# Substitutions in a minibinder against a SnoaL-like protein

The target is a SnoaL-like protein from Glycomyces. Its site consists mostly of strands and adjoining loops, where hydrophobic side chains lie among charged ones.

Target sequence: MHCRKEIAPNPRQAVSYSCFFLNVLTGRKPASEARLFATDEGWAAFARVRRRVPGHFSQVRVRKATLPTATTAEVVAMVENGRSHLAMTFSFTATQHGWRLAHCELLDRTQPRHLL

Starting binder, a two-helix design of 65 residues: MKKRDRKKERKIERILIIRALIKRIKSLKKKSKGKGGNKKIIIAIIFLIKMLLDFFKEEAKEEEE

Predicted starting complex, target first:
């Protein structure tokens, strides 16, 4: 049970959809199951993120979700391997066929300057 | 597991989340400029700023402890 069946217009929906995509990202779900739940732009963004996340990052957590409008959601989550953390955002939009991933981003690894 | 180590881990997570939210806000600002004022985009930015402030507030509370 992955939360997909409980999606309705509220933050729990956004969390459920984020969990689904995080499970695909970490290999718990096949990517073929996710394609139908993303727009073309969302899928392209997700595919780019998938190529950048190392395979040993298997722990996922949704940290917060918000619905700016009745048809849009923004979510922030963590992907982890016990020592290292990666942060991601997901954006969802409602369509006549249900909710779809519209975009996602992985935080670029920009090393901060070594400061005091 | 020490209480200090968990606090450090949560701080690291919050910083990464804050940076990720800032990145998303900047991305949305770019989109709003390219297509004129889109109310949905502006509202999304406002809600992301509110979420960002929540994480900043959490960090400030833990710094005082």

All structures and binding outcomes here come from computation, and none from measurement. Each variant is built on and compared with the reference, the best design so far. Substitutions are always in the binder, and target residues are marked as such.

## Ile17→Asp, Ala20→His, Phe47→Met

On helix 1, Ile17 rests against target Arg63, Val76 and Met78, while Ala20 grazes target Ala87, Thr89 and Leu107. On helix 2, Phe47 covers target Thr66, Leu67 and Pro68.

The variant greatly underperforms in silico and has no reliable bound structure. Burying aspartate's charge against hydrophobic residues is a plausible cause, though the three effects cannot be separated.

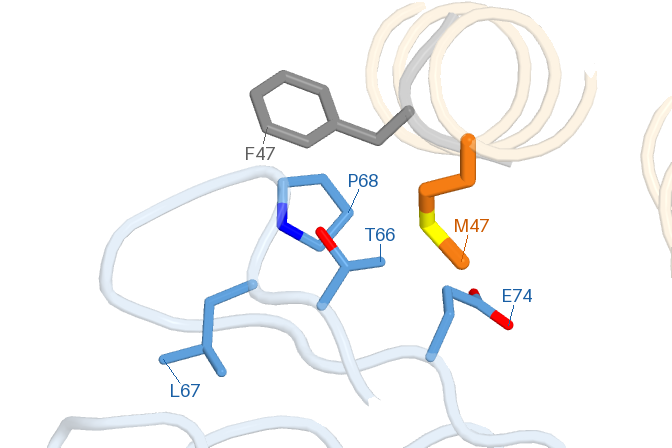
Phe47→Met overlaid on the reference pose near target Thr66, Leu67 and Pro68, with the old side chain gray, the new one orange and target residues blue. Here and below, any dashes link polar atoms that lie close in one sampled model; some don't hold up in repeat predictions, and the text doesn't count them.

## Phe47→Leu, Asp54→Gln, Phe55→Tyr

Along helix 2, Phe47 meets the target's Pro68 loop, Asp54 brushes target Lys64, and Phe55 lies against target Arg63, Lys64 and Val76.

Predicted binding is far weaker, and the binder's placement is uncertain. Removing one aromatic ring and adding a hydroxyl to another may loosen the helix at two points.

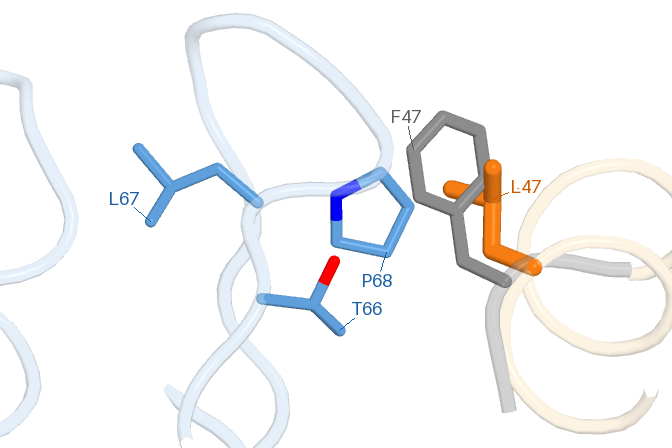
Phe47→Leu overlaid on the reference pose beside target Thr66, Leu67 and Pro68.

## Ile17→Glu, Lys23→Tyr, Arg24→Asn

Ile17 occupies the patch around target Val76, and Lys23 hydrogen-bonds to the backbone of target Leu106. Arg24 forms salt bridges with target Glu74 and Glu105 and a hydrogen bond with target Ser91.

This combination underperforms badly in silico, with no dependable pose. Glutamate probably suits the nonpolar patch poorly, and short, neutral asparagine cannot replace arginine's salt bridges.

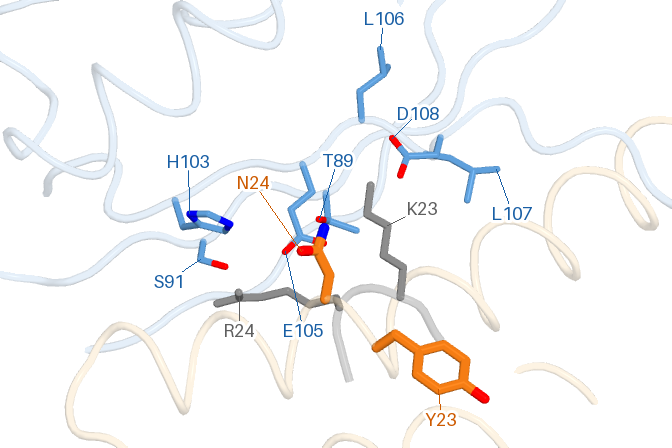
Arg24→Asn and Lys23→Tyr overlaid on the reference pose near target Ser91, Glu105 and Leu106.

## Leu16→Arg, Phe47→His, Leu48→Phe

Leu16 on helix 1 touches target His85. On helix 2, Phe47 covers the target's Pro68 loop and Leu48 touches target Glu74.

The variant is predicted to bind much more weakly. Arg16 gains a hydrogen bond to the backbone of target His85, His47 gains one to target Thr66, and Phe48 reaches target Thr89. However, Arg24 loses its bridge to target Glu74, and Ile43 and Ala44 leave target Pro68. These losses seem to outweigh the gains.

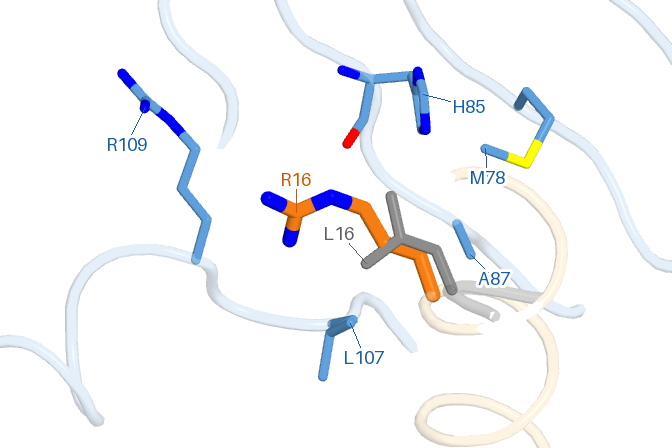
Leu16→Arg beside target His85, Ala87 and Leu107.

## Leu16→Gln, Met51→Ile, Phe55→Tyr

Leu16 contacts target His85. Met51 on helix 2 spans target Lys64, Ala65, Thr66 and Val76, sharing the first and last with Phe55.

In silico, the variant underperforms by a wide margin. Gln16 hydrogen-bonds to the backbone of target His85, but Ile51 and Tyr55 both lose target Val76, and binder Glu58 loses its salt bridge with target Arg63. Poorer packing of helix 2 is the likely cost.

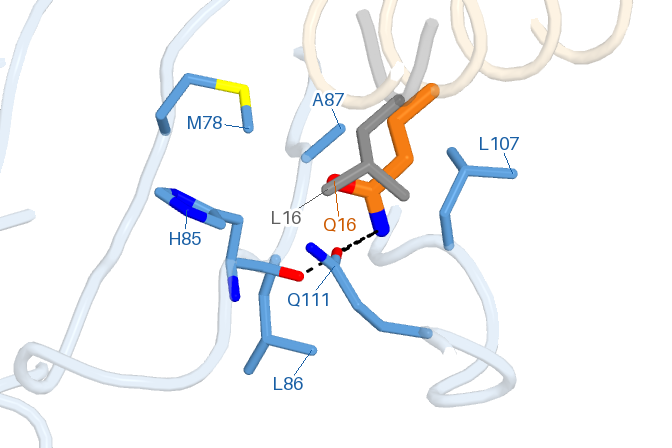
Leu16→Gln near target Met78, His85 and Ala87.

## Ile12→Leu, Ala44→Met, Phe47→Tyr

Ile12 on helix 1 only skims target His85. Ala44 and Phe47 both contact target Pro68 from helix 2.

Predicted binding is essentially unchanged, so the reference stays. Leu12 settles against target His85 and Met44 retains target Pro68, while Tyr47 keeps only that proline from its former contacts. Small gains and losses may cancel.

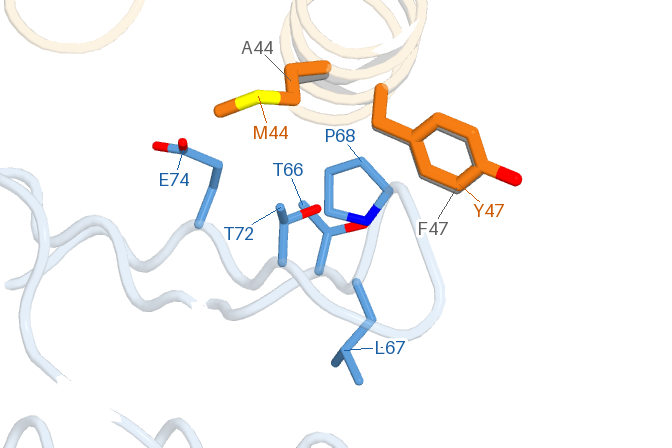
Phe47→Tyr and Ala44→Met around target Thr66, Pro68 and Glu74.

## Arg19→Gly, Arg24→Lys, Ile43→Val

Arg19 on helix 1 leans on target Leu107, Arg24 bridges target Glu74 and Glu105, and Ile43 on helix 2 touches target Pro68.

Weaker binding is predicted. Val43 keeps its contact, but Gly19 hardly reaches the target, and Lys24 loses both salt bridges while retaining the bond to target Ser91. Positive charge alone may not replace arginine's broad guanidinium group, which can engage several partners at once.

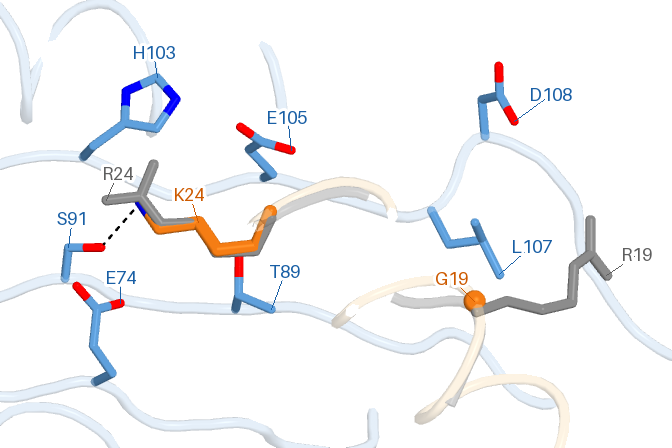
Arg24→Lys and Arg19→Gly with target Glu74, Ser91, Glu105 and Leu107.

## Glu13→Ala, Leu16→Ile, Arg19→Ser

Glu13 on helix 1 pairs with target Arg61 and Arg63 but lies near the like charge of target Glu80. Leu16 touches target His85, and Arg19 touches target Leu107.

The variant roughly matches the reference in silico and is not kept. Ala13 and Ser19 make little contact, while Ile16 adds target Ala87 and Arg109. Either the lost salt bridges contribute little, or extra packing and reduced repulsion compensate.

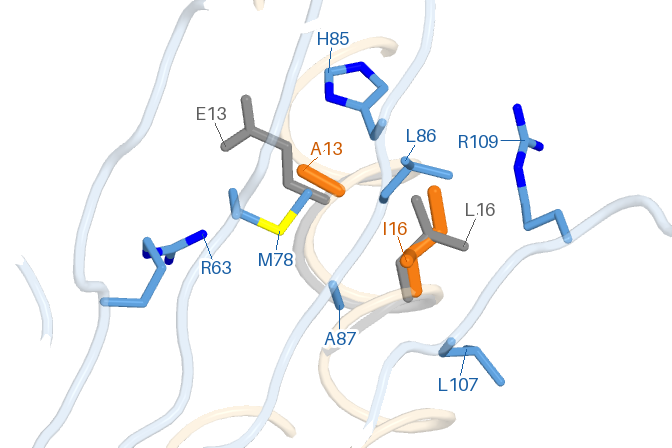
Leu16→Ile and Glu13→Ala near target Arg63, His85, Ala87 and Arg109.

## Ile12→His, Ala20→Val, Phe55→His

Ile12 lightly touches target His85, and Ala20 sits loosely by target Ala87, Thr89 and Leu107. Phe55 covers target Arg63, Lys64 and Val76.

Modelled binding weakens sharply. Val20 packs more extensively and His12 remains peripheral, but His55 makes no lasting contact and binder Glu58 loses target Arg63. The smaller, more polar ring probably cannot anchor this end of helix 2.

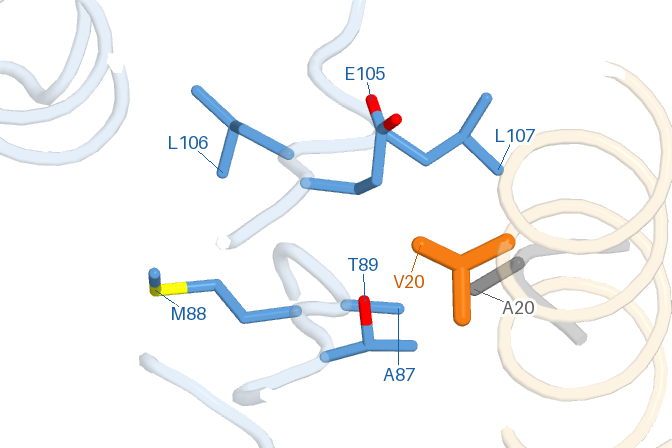
Ala20→Val among target Ala87, Thr89, Glu105 and Leu107.

## Lys40→Leu, Ile43→His, Leu48→Asp

On helix 2, Lys40 grazes target Thr71, Ile43 meets target Pro68, and Leu48 rests on target Glu74.

The result underperforms heavily in silico, without a trustworthy complex. Asp48 would put a negative charge beside target Glu74, so repulsion is a reasonable suspect.

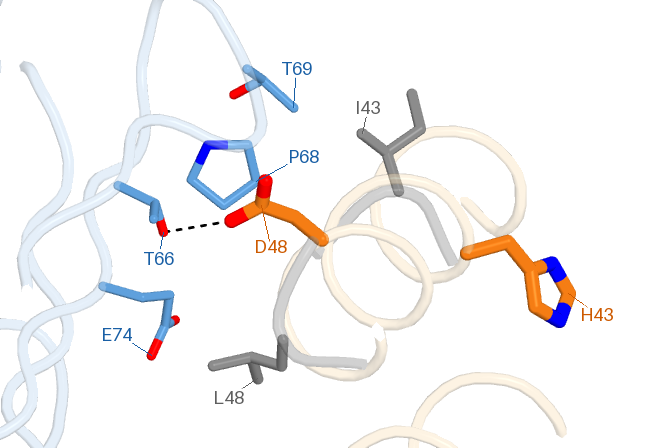
Leu48→Asp and Ile43→His near target Pro68, Thr69 and Glu74.

## Glu9→Asp, Ile17→Met, Arg24→Ser

Early in helix 1, Glu9 touches target His85. Ile17 covers target Val76 and Met78, and Arg24 links target Glu74 and Glu105.

Much weaker binding is predicted, with no clear docking position. Serine cannot supply arginine's salt bridges, and flexible methionine may fit less well than branched isoleucine.

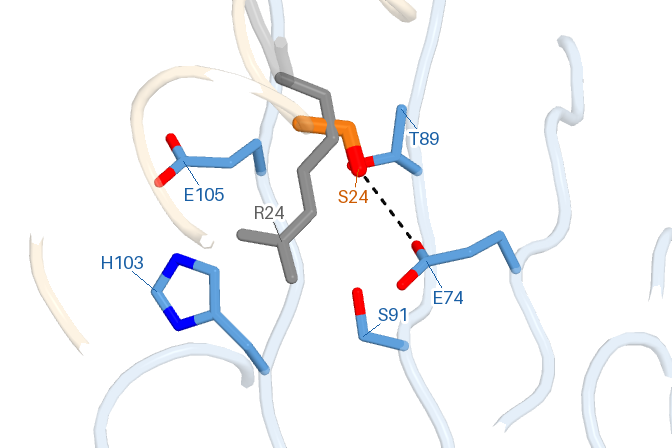
Arg24→Ser with target Glu74, Ser91 and Glu105.

## Ile12→Ser, Ser27→Met, Phe55→Lys

Ile12 brushes target His85, Ser27 on helix 1 hydrogen-bonds to target Glu105, and Phe55 lies on target Arg63, Lys64 and Val76.

This variant strongly underperforms in silico and cannot be placed reliably. Lys55 would bring positive charge to a basic patch, and Met27 lacks serine's hydroxyl. Both may contribute.

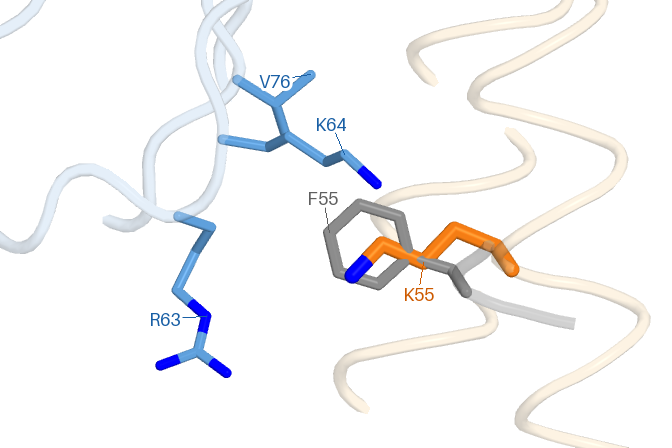
Phe55→Lys beside target Arg63, Lys64 and Val76.

## Leu16→Ala, Lys23→Gln, Ser27→Asn

Leu16 contacts target His85. Lys23 bonds to the backbone of target Leu106 but sits near the positive charge of target Arg52. Ser27 bonds to target Glu105.

The variant is predicted to bind more tightly and becomes the reference, carrying all three substitutions forward. Gln23 hydrogen-bonds to target Glu105 and the backbones of target Leu106 and Asp108. Asn27 both bonds to and rests against target Glu105, while Ala16 makes only glancing contacts. The neutral amides probably help by extending hydrogen bonding and relieving repulsion, although neither is tested alone.

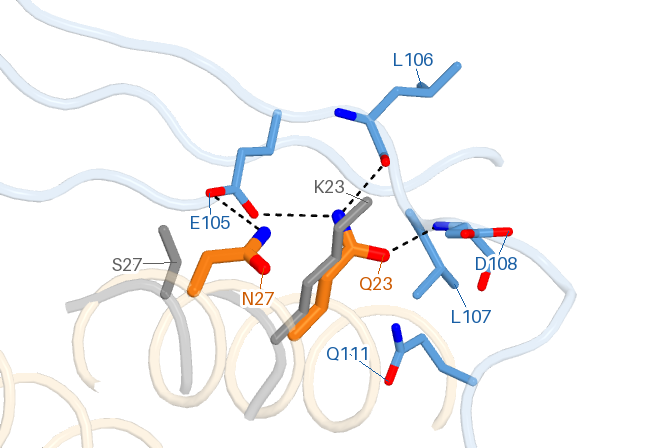
Lys23→Gln and Ser27→Asn near target Glu105, Leu106 and Asp108.

## Glu13→Asp, Ala20→Lys, Arg24→Tyr

In this reference, Glu13 pairs with target Arg61 and Arg63, Ala20 touches target Ala87, and Arg24 engages target Glu74, Ser91, His103 and Glu105.

Computed binding is far weaker, and no convincing pose emerges. Tyrosine removes the charge between the target's glutamates, and lysine may crowd the space alanine occupied.

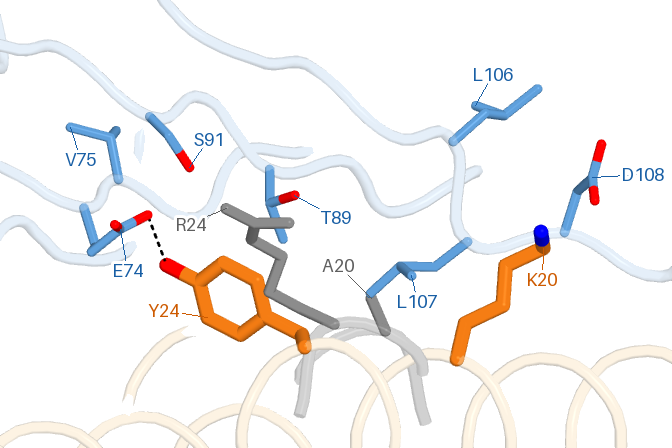
Arg24→Tyr and Ala20→Lys near target Glu74, Thr89, Ser91 and Leu107.

## Arg19→Tyr, Ile22→Val, Phe47→Gln

Arg19 touches target Leu107, Ile22 on helix 1 has no stable target partner, and Phe47 covers target Leu67 and Pro68.

The variant underperforms severely in silico, leaving its placement unresolved. Losing the ring at position 47 may matter, since methionine and leucine there also accompanied large predicted losses.

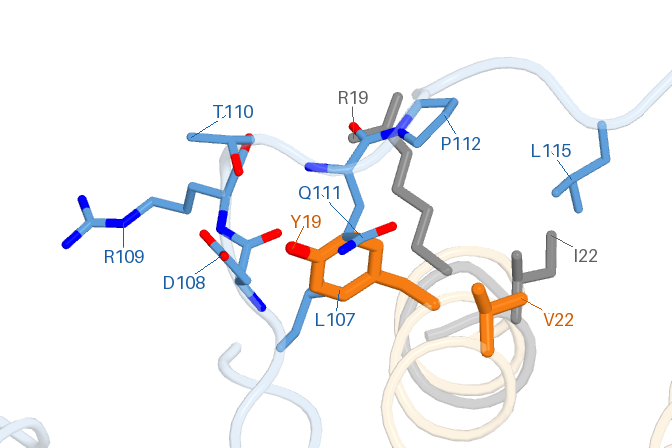
Arg19→Tyr and Ile22→Val overlaid on the reference pose near target Leu107, Gln111 and Leu115.

## Glu9→Lys, Gly34→Arg, Ile43→Met

Glu9 rests on target His85, Gly34 late in helix 1 makes no consistent contact, and Ile43 touches target Pro68.

This variant outperforms the reference in silico and replaces it, so all three substitutions are kept. Lys9 adds a salt bridge to target Glu80, Met43 reaches target Thr69 as well as Pro68, and binder Phe47 regains target Thr66. Arg34 finds no steady partner. Charge pairing and fuller loop packing are likely contributors, though arginine might also stabilize the helix.

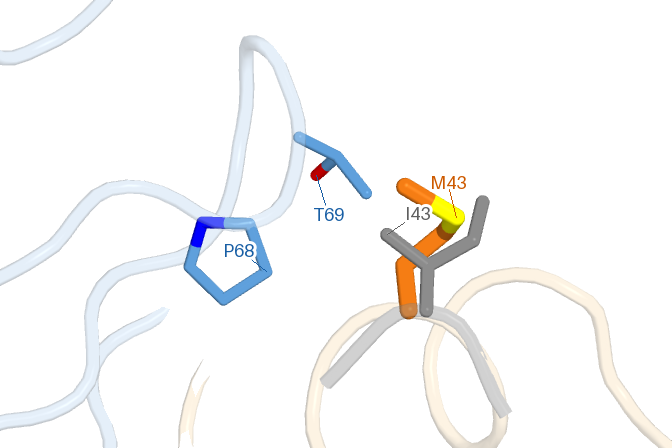
Ile43→Met beside target Pro68 and Thr69.

## Lys26→Arg, Lys39→Pro, Phe47→His

Lys26 on helix 1 touches target His114, Lys39 on helix 2 has no regular contact, and Phe47 covers target Thr66, Leu67 and Pro68.

Predicted binding stays about level, and the reference is retained. Neither Arg26 nor Pro39 holds a target contact, and His47 keeps only target Pro68. As with tyrosine, a flat ring against that proline may suffice, suggesting that the earlier His47 variant suffered from its accompanying substitutions.

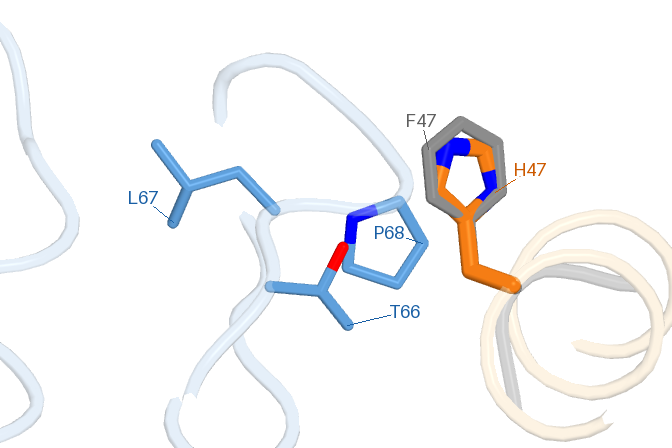
Phe47→His with target Thr66, Leu67 and Pro68.

## Ile17→Asp, Arg19→Leu, Ile42→Leu

Ile17 lies against target Arg63, Val76 and Met78, and Arg19 against target Leu107. Ile42 on helix 2 has no persistent contact.

The variant is predicted to bind far more weakly and lacks a credible pose. An acid at position 17 again accompanies a large loss, consistent with the cost of burying charge.

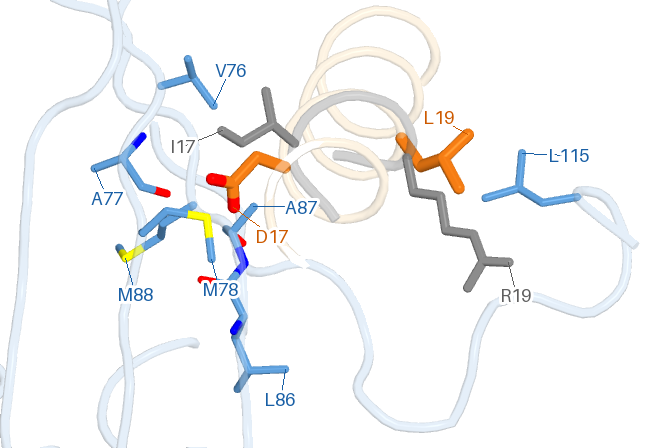
Ile17→Asp and Arg19→Leu overlaid on the reference pose near target Val76, Met78 and Ala87.

## The final design and what the target wants

The best design outperforms the start in silico and has a confidently predicted interface. It carries Glu9→Lys, Leu16→Ala, Lys23→Gln, Ser27→Asn, Gly34→Arg and Ile43→Met.

Final sequence: MKKRDRKKKRKIERIAIIRALIQRIKNLKKKSKRKGGNKKIIMAIIFLIKMLLDFFKEEAKEEEE

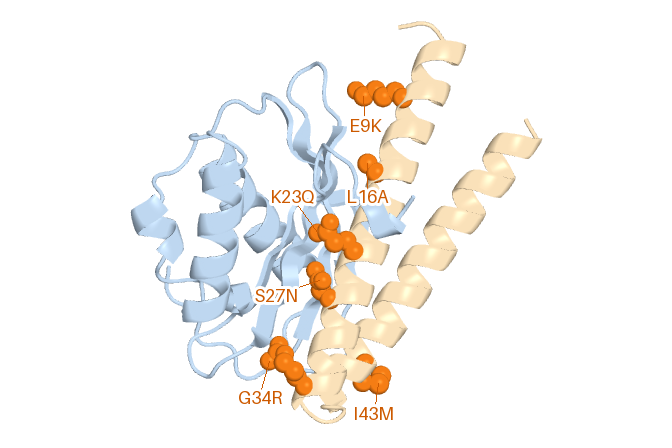
The final complex, with the target pale blue, the binder pale orange and side chains that differ from the start as orange spheres.

Because substitutions come in groups, preferences at single positions remain inferences. The predictions favor a hydrophobic core of binder Ile17, Leu21, Met51 and Phe55 around target Val76. At the target's Pro68 loop, they favor an aromatic ring at binder position 47 and a nonpolar side chain such as methionine at 43.

Among polar contacts, they favor binder Arg24 between target Glu74 and Glu105, neutral amides at 23 and 27 near target Glu105, and lysine at 9 opposite target Glu80. Binder positions 12, 13, 16 and 19 appear to tolerate some change.

The predictions argue against acids at binder positions 17 and 48, more polar replacements for Phe55, bulky residues at 20, and giving up Arg24's salt bridges in exchange for new contacts elsewhere.